Target, an RHS repeat domain-containing protein from Gammaproteobacteria: VNTRYEYDGLGNLTRLVSPDSGTTTFEHDAAGNVIRRTDARGTVTEYRYDALNRLIERHSPSDPSLDVQYRYDLTADGNKGIGRL

Starting design, a minibinder of 69 residues: SAEAMKQLEAFGEQPLLSDPARRVYRKARRAIRRGDRGALRRLRREARREPIKPNHKRQFEDIFNIALN

Backbone model:
């Protein structure tokens, strides 16, 4: 009883087949971030990322009351180049 | 370092974190809470060398730089 894994040509995991939880699929953006997860029951979770590849939203289309937003302090973070820009 | 912890906790909510990424994540939470700058520098090196996806490596780099700033 083994979990099976499938990958796209870029090495991203696109499908996971678990004896216990069934099939889960994943979609990725060009940077390799997971942008969508669909579980064995068909429940979809979507993920959004900012230009720095940081998670900014987890969205549940079937139940938006579960949505999560992640805010970052742009004043502190906007100095990624640290110092005067 | 409230901003570093905020970003680290959001990092932990991403799907498909590899085992090395999860290890660095857990250690980083403790190091940030303690203000342990030596541990943070060691973890930054660990994140660079471990087999972690490039986008996750960039996120760790950014988090550790915030925490050490």
């Amino acid at each position: 009883v083994n979990t099976r894994y499938e990958y796209d040509g870029l090495g991203n995991l696109t499908r996971l087949v678990s004896p216990d939880s069934g099939t889960t699929t994943f979609e990725h953006d060009a940077a390799g971030n997971v942008i969508r997860r669909t579980d064995a029951r068909g429940t979809v979770t979507e993920y959004r990322y900012d230009a720095l590849n940081r998670l900014i939203e987890r969205h549940s289309p079937s139940d938006p009351s579960l949505d999560v937003q992640y805010r970052y302090d742009l004043t502190a973070d906007g100095n990624k180049g640290i110092g005067r820009l | 370092s409230a901003e570093a912890m905020k970003q680290l906790e959001a990092f932990g909510e991403q799907p498909l974190l590899s085992d090395p990424a999860r290890r660095v994540y857990r250690k980083a939470r403790r190091a940030i809470r303690r203000g342990d700058r030596g541990a943070l520098r060691r973890l930054r090196r660990e994140a660079r060398r471990e087999p972690i996806k490039p986008n996750h490596k960039r996120q760790f780099e950014d988090i550790f730089n915030i925490a050490l700033n």

The site spanned several strands of the target and their connecting loops, a surface rich in aromatic side chains. The binder's first helix lay against target Tyr70 to Asp73, and the following loop placed binder Pro15 and Leu16 on a hydrophobic patch formed by target Leu13, Phe26, Val34 and Tyr47. The fourth helix and the loop before it reached target Gly32, Asn33 and Asn53. All structures and binding changes described here were computed from modelled interfaces, not measured. Each mutant was made from, and compared with, the best design so far, called the template.

The first change, Arg58→Lys in the binder's fourth helix, left predicted binding about the same. The arginine had only grazed target Asn53, and the lysine found no steady partner, so there was apparently little to gain or lose. The starting design remained the template.

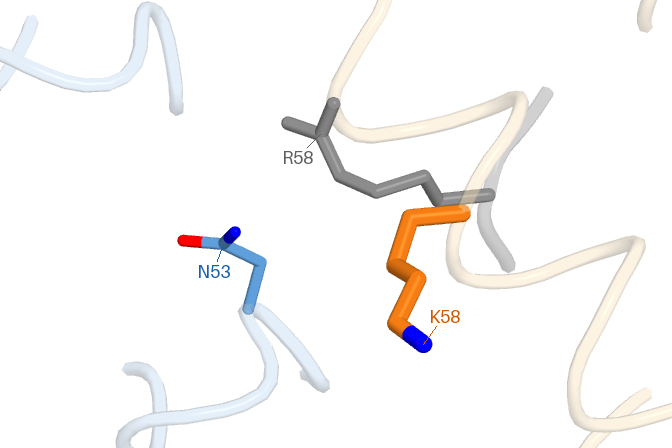
Binder Arg58→Lys near target Asn53, with the old side chain in gray, the new one in orange and the target in blue. These views use one predicted model apiece and draw its polar contacts as dashes; a bond that most other predictions lack is treated as absent in the text.

Ala10→Val together with Pro15→Leu made predicted binding much weaker. Binder Ala10, in the first helix, had rested against target Tyr70 and Tyr72, and Pro15, in the loop, against target Val34 and Tyr47. The mutant could not be placed on the target with confidence. Both replacements were hydrophobic but larger, which suggested crowding, though either could have been responsible.

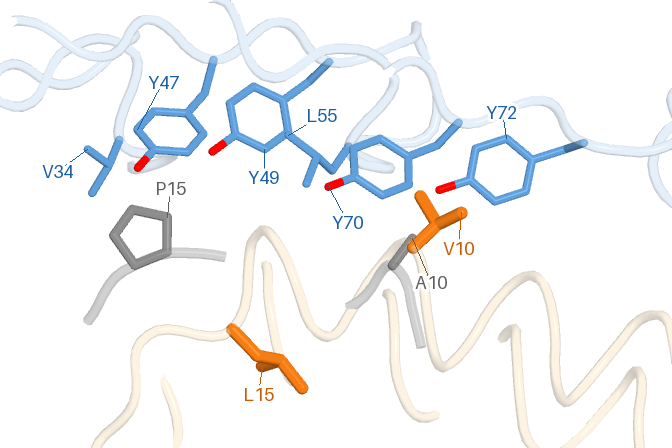
Ala10→Val and Pro15→Leu laid onto the template's pose, with target Val34, Tyr47, Tyr70 and Tyr72.

On its own, Pro15→Trp had a large negative predicted effect. The proline's fit against target Val34 and Tyr47 gave way to an uncertain binding mode. Proline is compact and restricts the backbone, so the indole may have been too big for the patch, or the loop may have lost its shape.

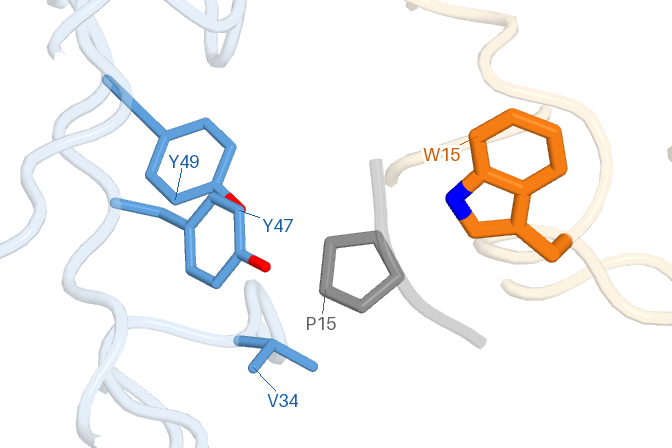
Pro15→Trp laid onto the template's pose, beside target Val34, Tyr47 and Tyr49.

The mutant carrying Glu13→Ala and Pro15→Asn was predicted to bind far worse, and it had no reliable pose. Binder Glu13, at the end of the first helix, had formed a salt bridge with target Arg58 and leaned on target Tyr70. Alanine removed that charge, while asparagine offered a polar amide to a hydrophobic patch. The two costs could not be separated.

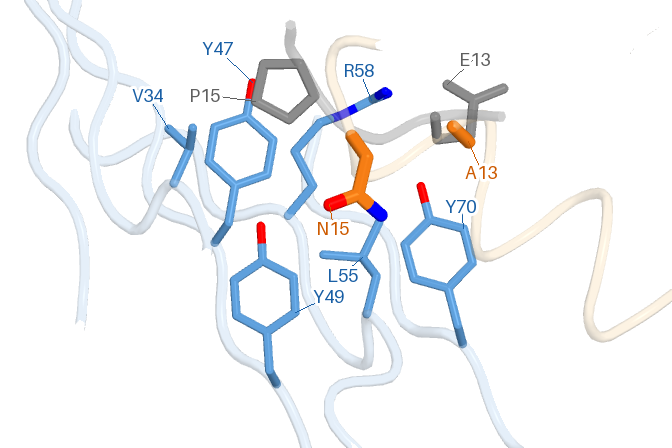
Glu13→Ala and Pro15→Asn laid onto the template's pose, with target Val34, Tyr47, Arg58 and Tyr70.

Lys53→Arg, in the loop before the binder's fourth helix, was predicted to impair binding. The lysine had donated a hydrogen bond to the backbone of target Gly32; with arginine, the complex was poorly defined. Since the charge was conserved, the broader guanidinium group may have suited this spot less well.

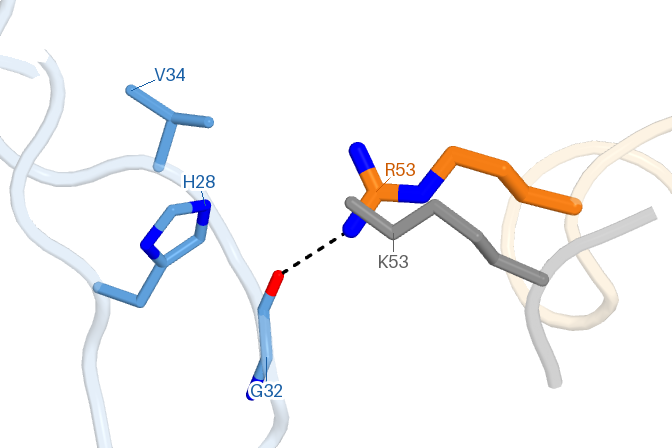
Binder Lys53→Arg beside target His28, Gly32 and Val34.

With Gln59→Lys, predicted binding was much weaker. From the fourth helix, the glutamine had lain against target Asn53 and hydrogen-bonded to its backbone. No dependable placement emerged for the mutant, but a new positive charge near target Arg54 was a plausible liability.

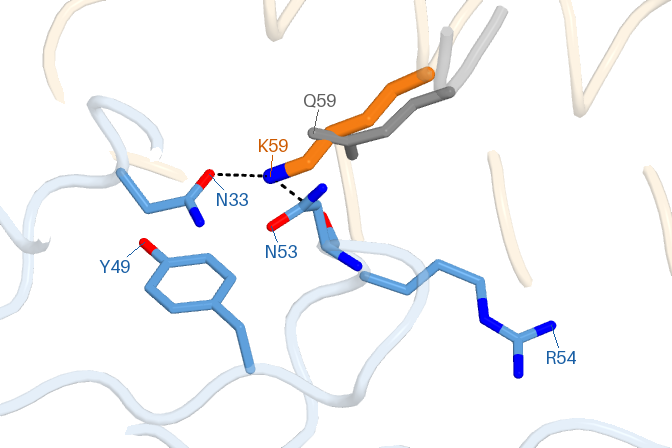
Gln59→Lys among target Asn33, Tyr49, Asn53 and Arg54.

With Gln59→Leu, predicted binding was stronger. Leucine gave up the hydrogen bond, stayed against target Asn53 and also contacted target Arg54. The bond was evidently dispensable, and a nonpolar side chain probably suited the methylene groups that even these polar residues present. This mutant became the template.

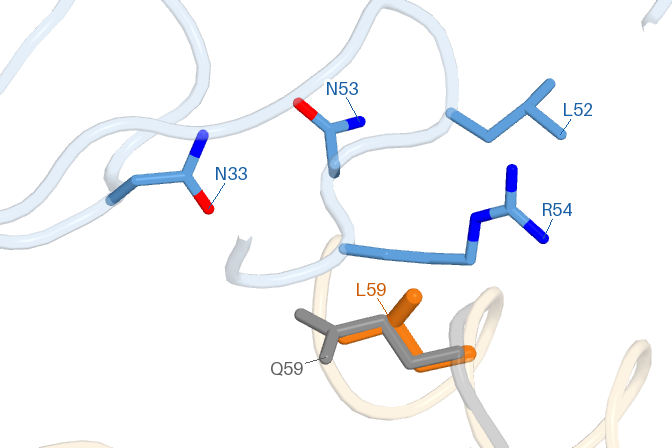
Gln59→Leu among target Asn33, Leu52, Asn53 and Arg54.

In the first helix, Gln7→Phe was predicted to impair binding severely. The glutamine had lain along target Tyr72, and the mutant had no convincing pose. Aromatic rings can stack well, but only with suitable room and orientation, which this position may not have offered.

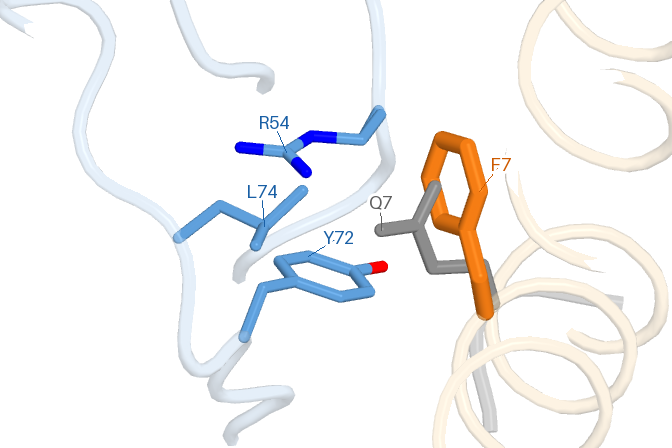
Gln7→Phe laid onto the template's pose, near target Arg54, Tyr72 and Leu74.

The predicted effect of Lys6→Ala was negative. In the Leu59 template, this first-helix lysine formed a salt bridge with target Asp73, whereas alanine made a nonpolar contact with target Ile82. A close approach of like charges between binder Glu3 and target Asp73 also disappeared, but the lost salt bridge seemed to outweigh both gains.

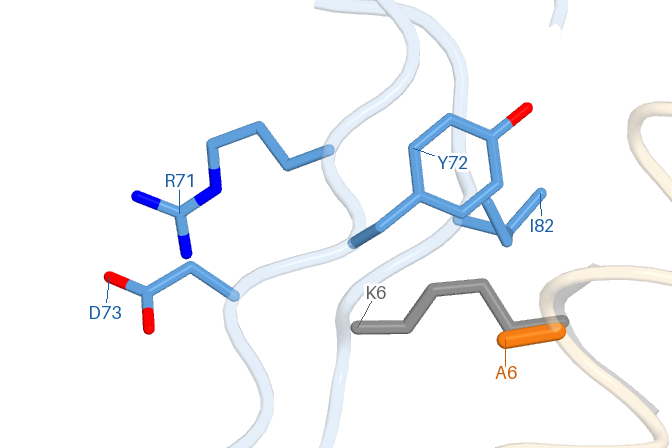
Lys6→Ala with target Arg71, Tyr72, Asp73 and Ile82.

Ala10→Phe gave a mutant predicted to bind far worse. The alanine's methyl group had tucked against target Tyr70 and Tyr72, and with phenylalanine the binder's position became uncertain. Most likely the helix sat too close to those tyrosines to admit another ring.

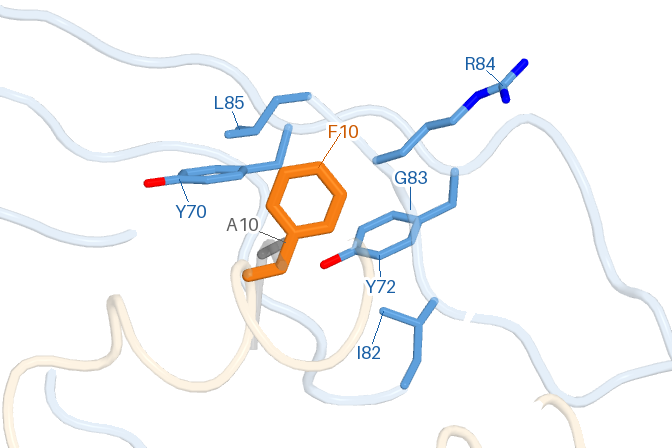
Ala10→Phe with target Tyr70, Tyr72 and Ile82 to Leu85.

Combining Ala10→Val with Leu59→Ala weakened predicted binding. Valine kept both tyrosine contacts and added target Leu55, so a modest increase in size could be accommodated there. Alanine at binder position 59 lost hold of target Asn53 and Arg54. That loss looked the likelier cause, although neither change was tested alone.

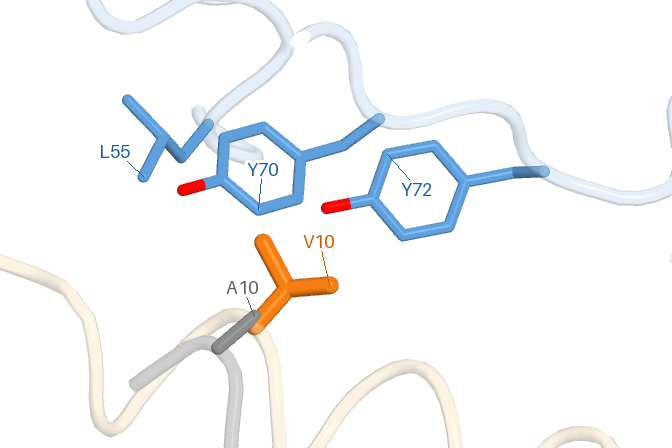
Ala10→Val against target Leu55, Tyr70 and Tyr72.

Glu3→Ser with Glu13→Arg, at opposite ends of the first helix, had a strongly negative predicted effect and left no trustworthy pose. Binder Glu3 had contacted target Asp73 despite their like charges, and binder Glu13 had paired with target Arg58. Reversing the charge at position 13 could have turned attraction into repulsion, but shortening residue 3 may also have contributed.

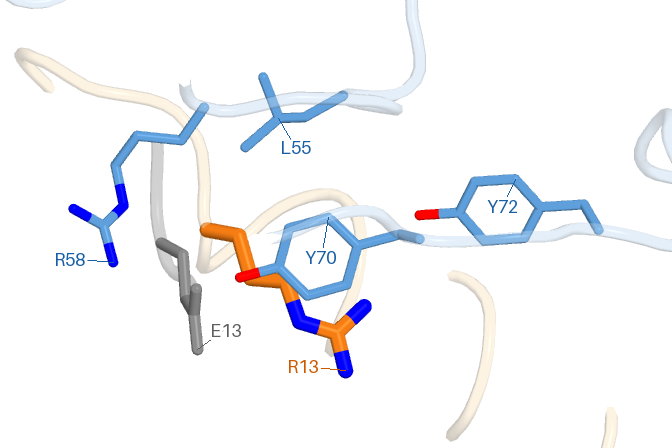
Glu13→Arg near target Leu55, Arg58, Tyr70 and Tyr72.

Glu13→Asp was predicted to improve binding. Shorter by one methylene, aspartate stayed against target Tyr70 and gained a hydrogen bond to it, although the salt bridge to target Arg58 was absent from this model. The shorter reach may have positioned the carboxylate better for the tyrosine. Asp13 joined Leu59 in the template.

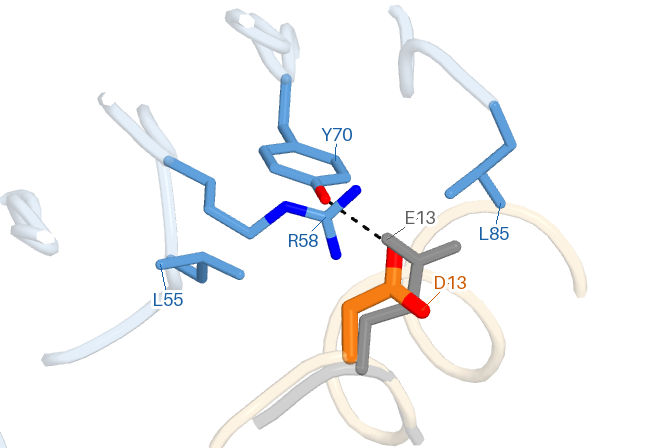
Glu13→Asp near target Leu55, Arg58, Tyr70 and Leu85.

Together, Lys6→Asn and Leu59→Trp had a positive predicted effect. In the current template binder Lys6 only brushed target Arg71, whereas asparagine hydrogen-bonded to that residue's backbone. Tryptophan let go of target Asn53, kept Arg54 and extended to target Leu55 and Tyr72, while binder Gln14 lost contact with target Tyr49. The broad indole plausibly buried more surface, but the gain belonged to the pair, and both changes were carried forward.

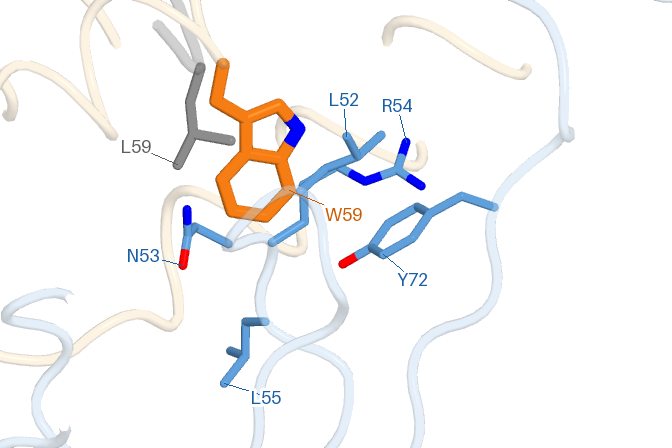
Leu59→Trp against target Leu52 to Leu55 and Tyr72.

Predicted binding became much weaker with Glu3→Ala. In the template, the glutamate lay against target Asp73 and hydrogen-bonded to its backbone. Alanine made no lasting contact, and binder Ile66 also came away from target Ala76. Removing a like charge might have been expected to help, but the glutamate appeared to be worth more as an anchor for this edge of the interface.

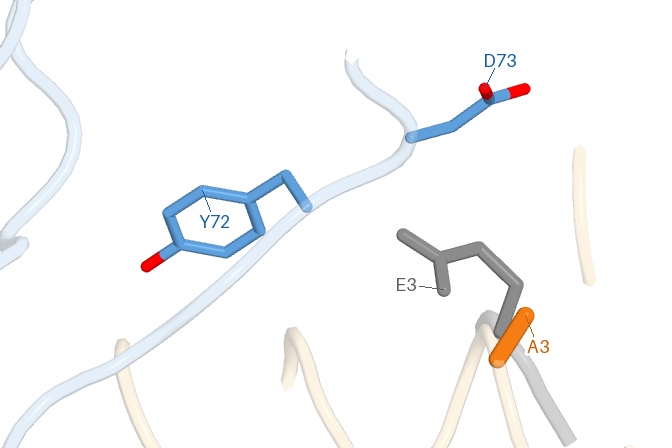
Glu3→Ala beside target Tyr72 and Asp73.

Binder Arg58→Lys, tried again in the Trp59 template, made no appreciable difference to predicted binding. Neither side chain engaged the target steadily, as expected of a position outside the interface, and the arginine stayed.

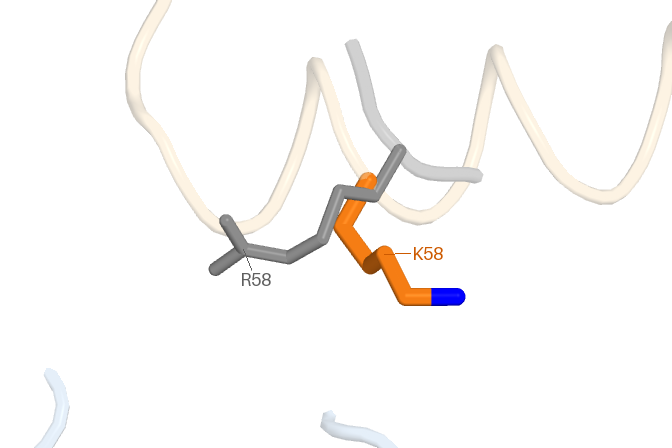
Binder Arg58→Lys, with no target residue close enough to be drawn.

The Asp13→Trp mutant was predicted to bind far worse. In this template, the aspartate had a salt bridge to target Arg58 as well as its hydrogen bond and close contact with target Tyr70. The mutant settled into no clear pose, probably because a bulky, neutral ring could not stand in for the carboxylate.

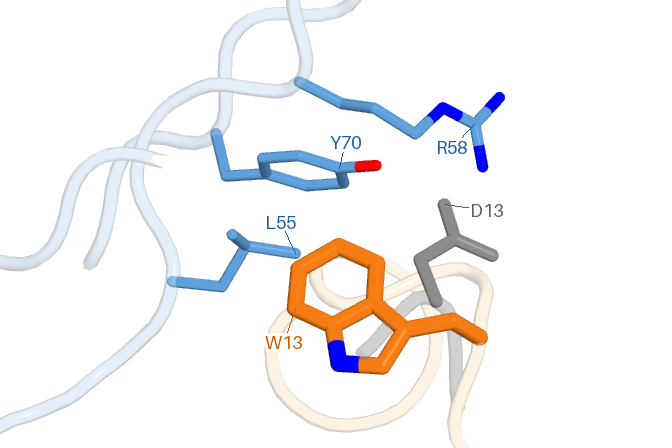
Asp13→Trp laid onto the template's pose, with target Leu55, Arg58 and Tyr70.

Near the end of the fourth helix, Ile66→Trp had an essentially neutral predicted effect. Isoleucine had touched target Ala76, and tryptophan instead met target Asp73 and Thr75. This looked like an even exchange of peripheral contacts, and the template kept Ile66.

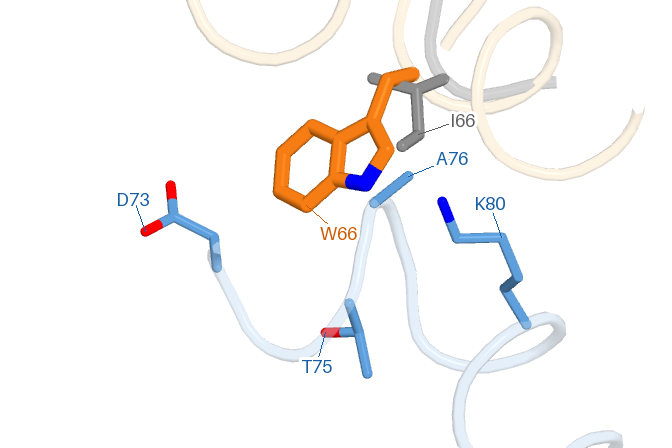
Ile66→Trp near target Asp73, Thr75, Ala76 and Lys80.

Glu3→Phe with Ala10→Met was predicted to impair binding greatly, and the complex could not be modelled with confidence. The phenylalanine side chain could not supply the hydrogen bond to the backbone of target Asp73, and methionine put a long chain where a methyl group had met target Tyr70 and Tyr72. Earlier single changes at both positions suggested that either could have done the damage.

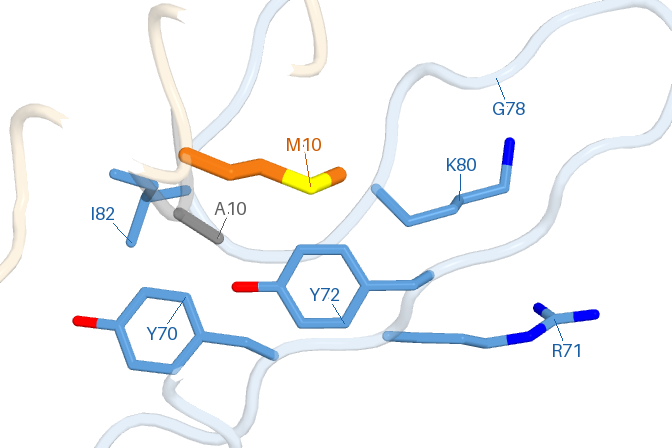
Ala10→Met with target Tyr70, Arg71, Tyr72 and Ile82.

The best design was therefore the template carrying Lys6→Asn, Glu13→Asp and Gln59→Trp, the last reached by way of leucine. It was predicted to bind far better than the starting design, and its interface was modelled with confidence.

Final design: SAEAMNQLEAFGDQPLLSDPARRVYRKARRAIRRGDRGALRRLRREARREPIKPNHKRWFEDIFNIALN

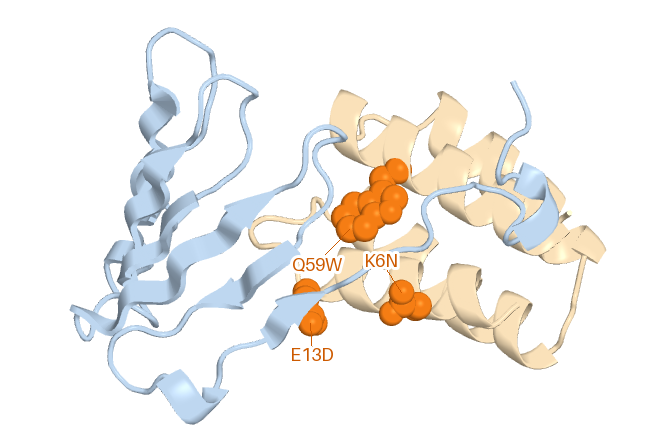
The final complex, with the target in pale blue, the binder in pale orange and the side chains that differ from the start as orange spheres.

For this target, the predictions favored a first helix fitted closely to target Tyr70 to Asp73. That meant binder Glu3 and Asn6 bonding to the target backbone, Gln7 along target Tyr72, and a small Ala10 against both tyrosines. Binder position 13 did best with a short acidic side chain, able to engage target Tyr70 and Arg58. In the loop, binder Pro15 and Leu16 covered the hydrophobic patch around target Val34; every mutant lacking the proline was predicted to bind far worse, while Leu16 was never varied. Lysine was preferred to arginine at binder position 53, facing the backbone of target Gly32.

The predictions welcomed hydrophobic bulk at binder position 59, where leucine helped on its own and tryptophan, introduced with Asn6, spanned target Arg54, Leu55 and Tyr72. They were indifferent to the changes tried at binder positions 58 and 66. They argued against aromatic rings at binder positions 7, 10, 13 and 15, against lysine at 59, and against removing Glu3 merely because it lay near another acid.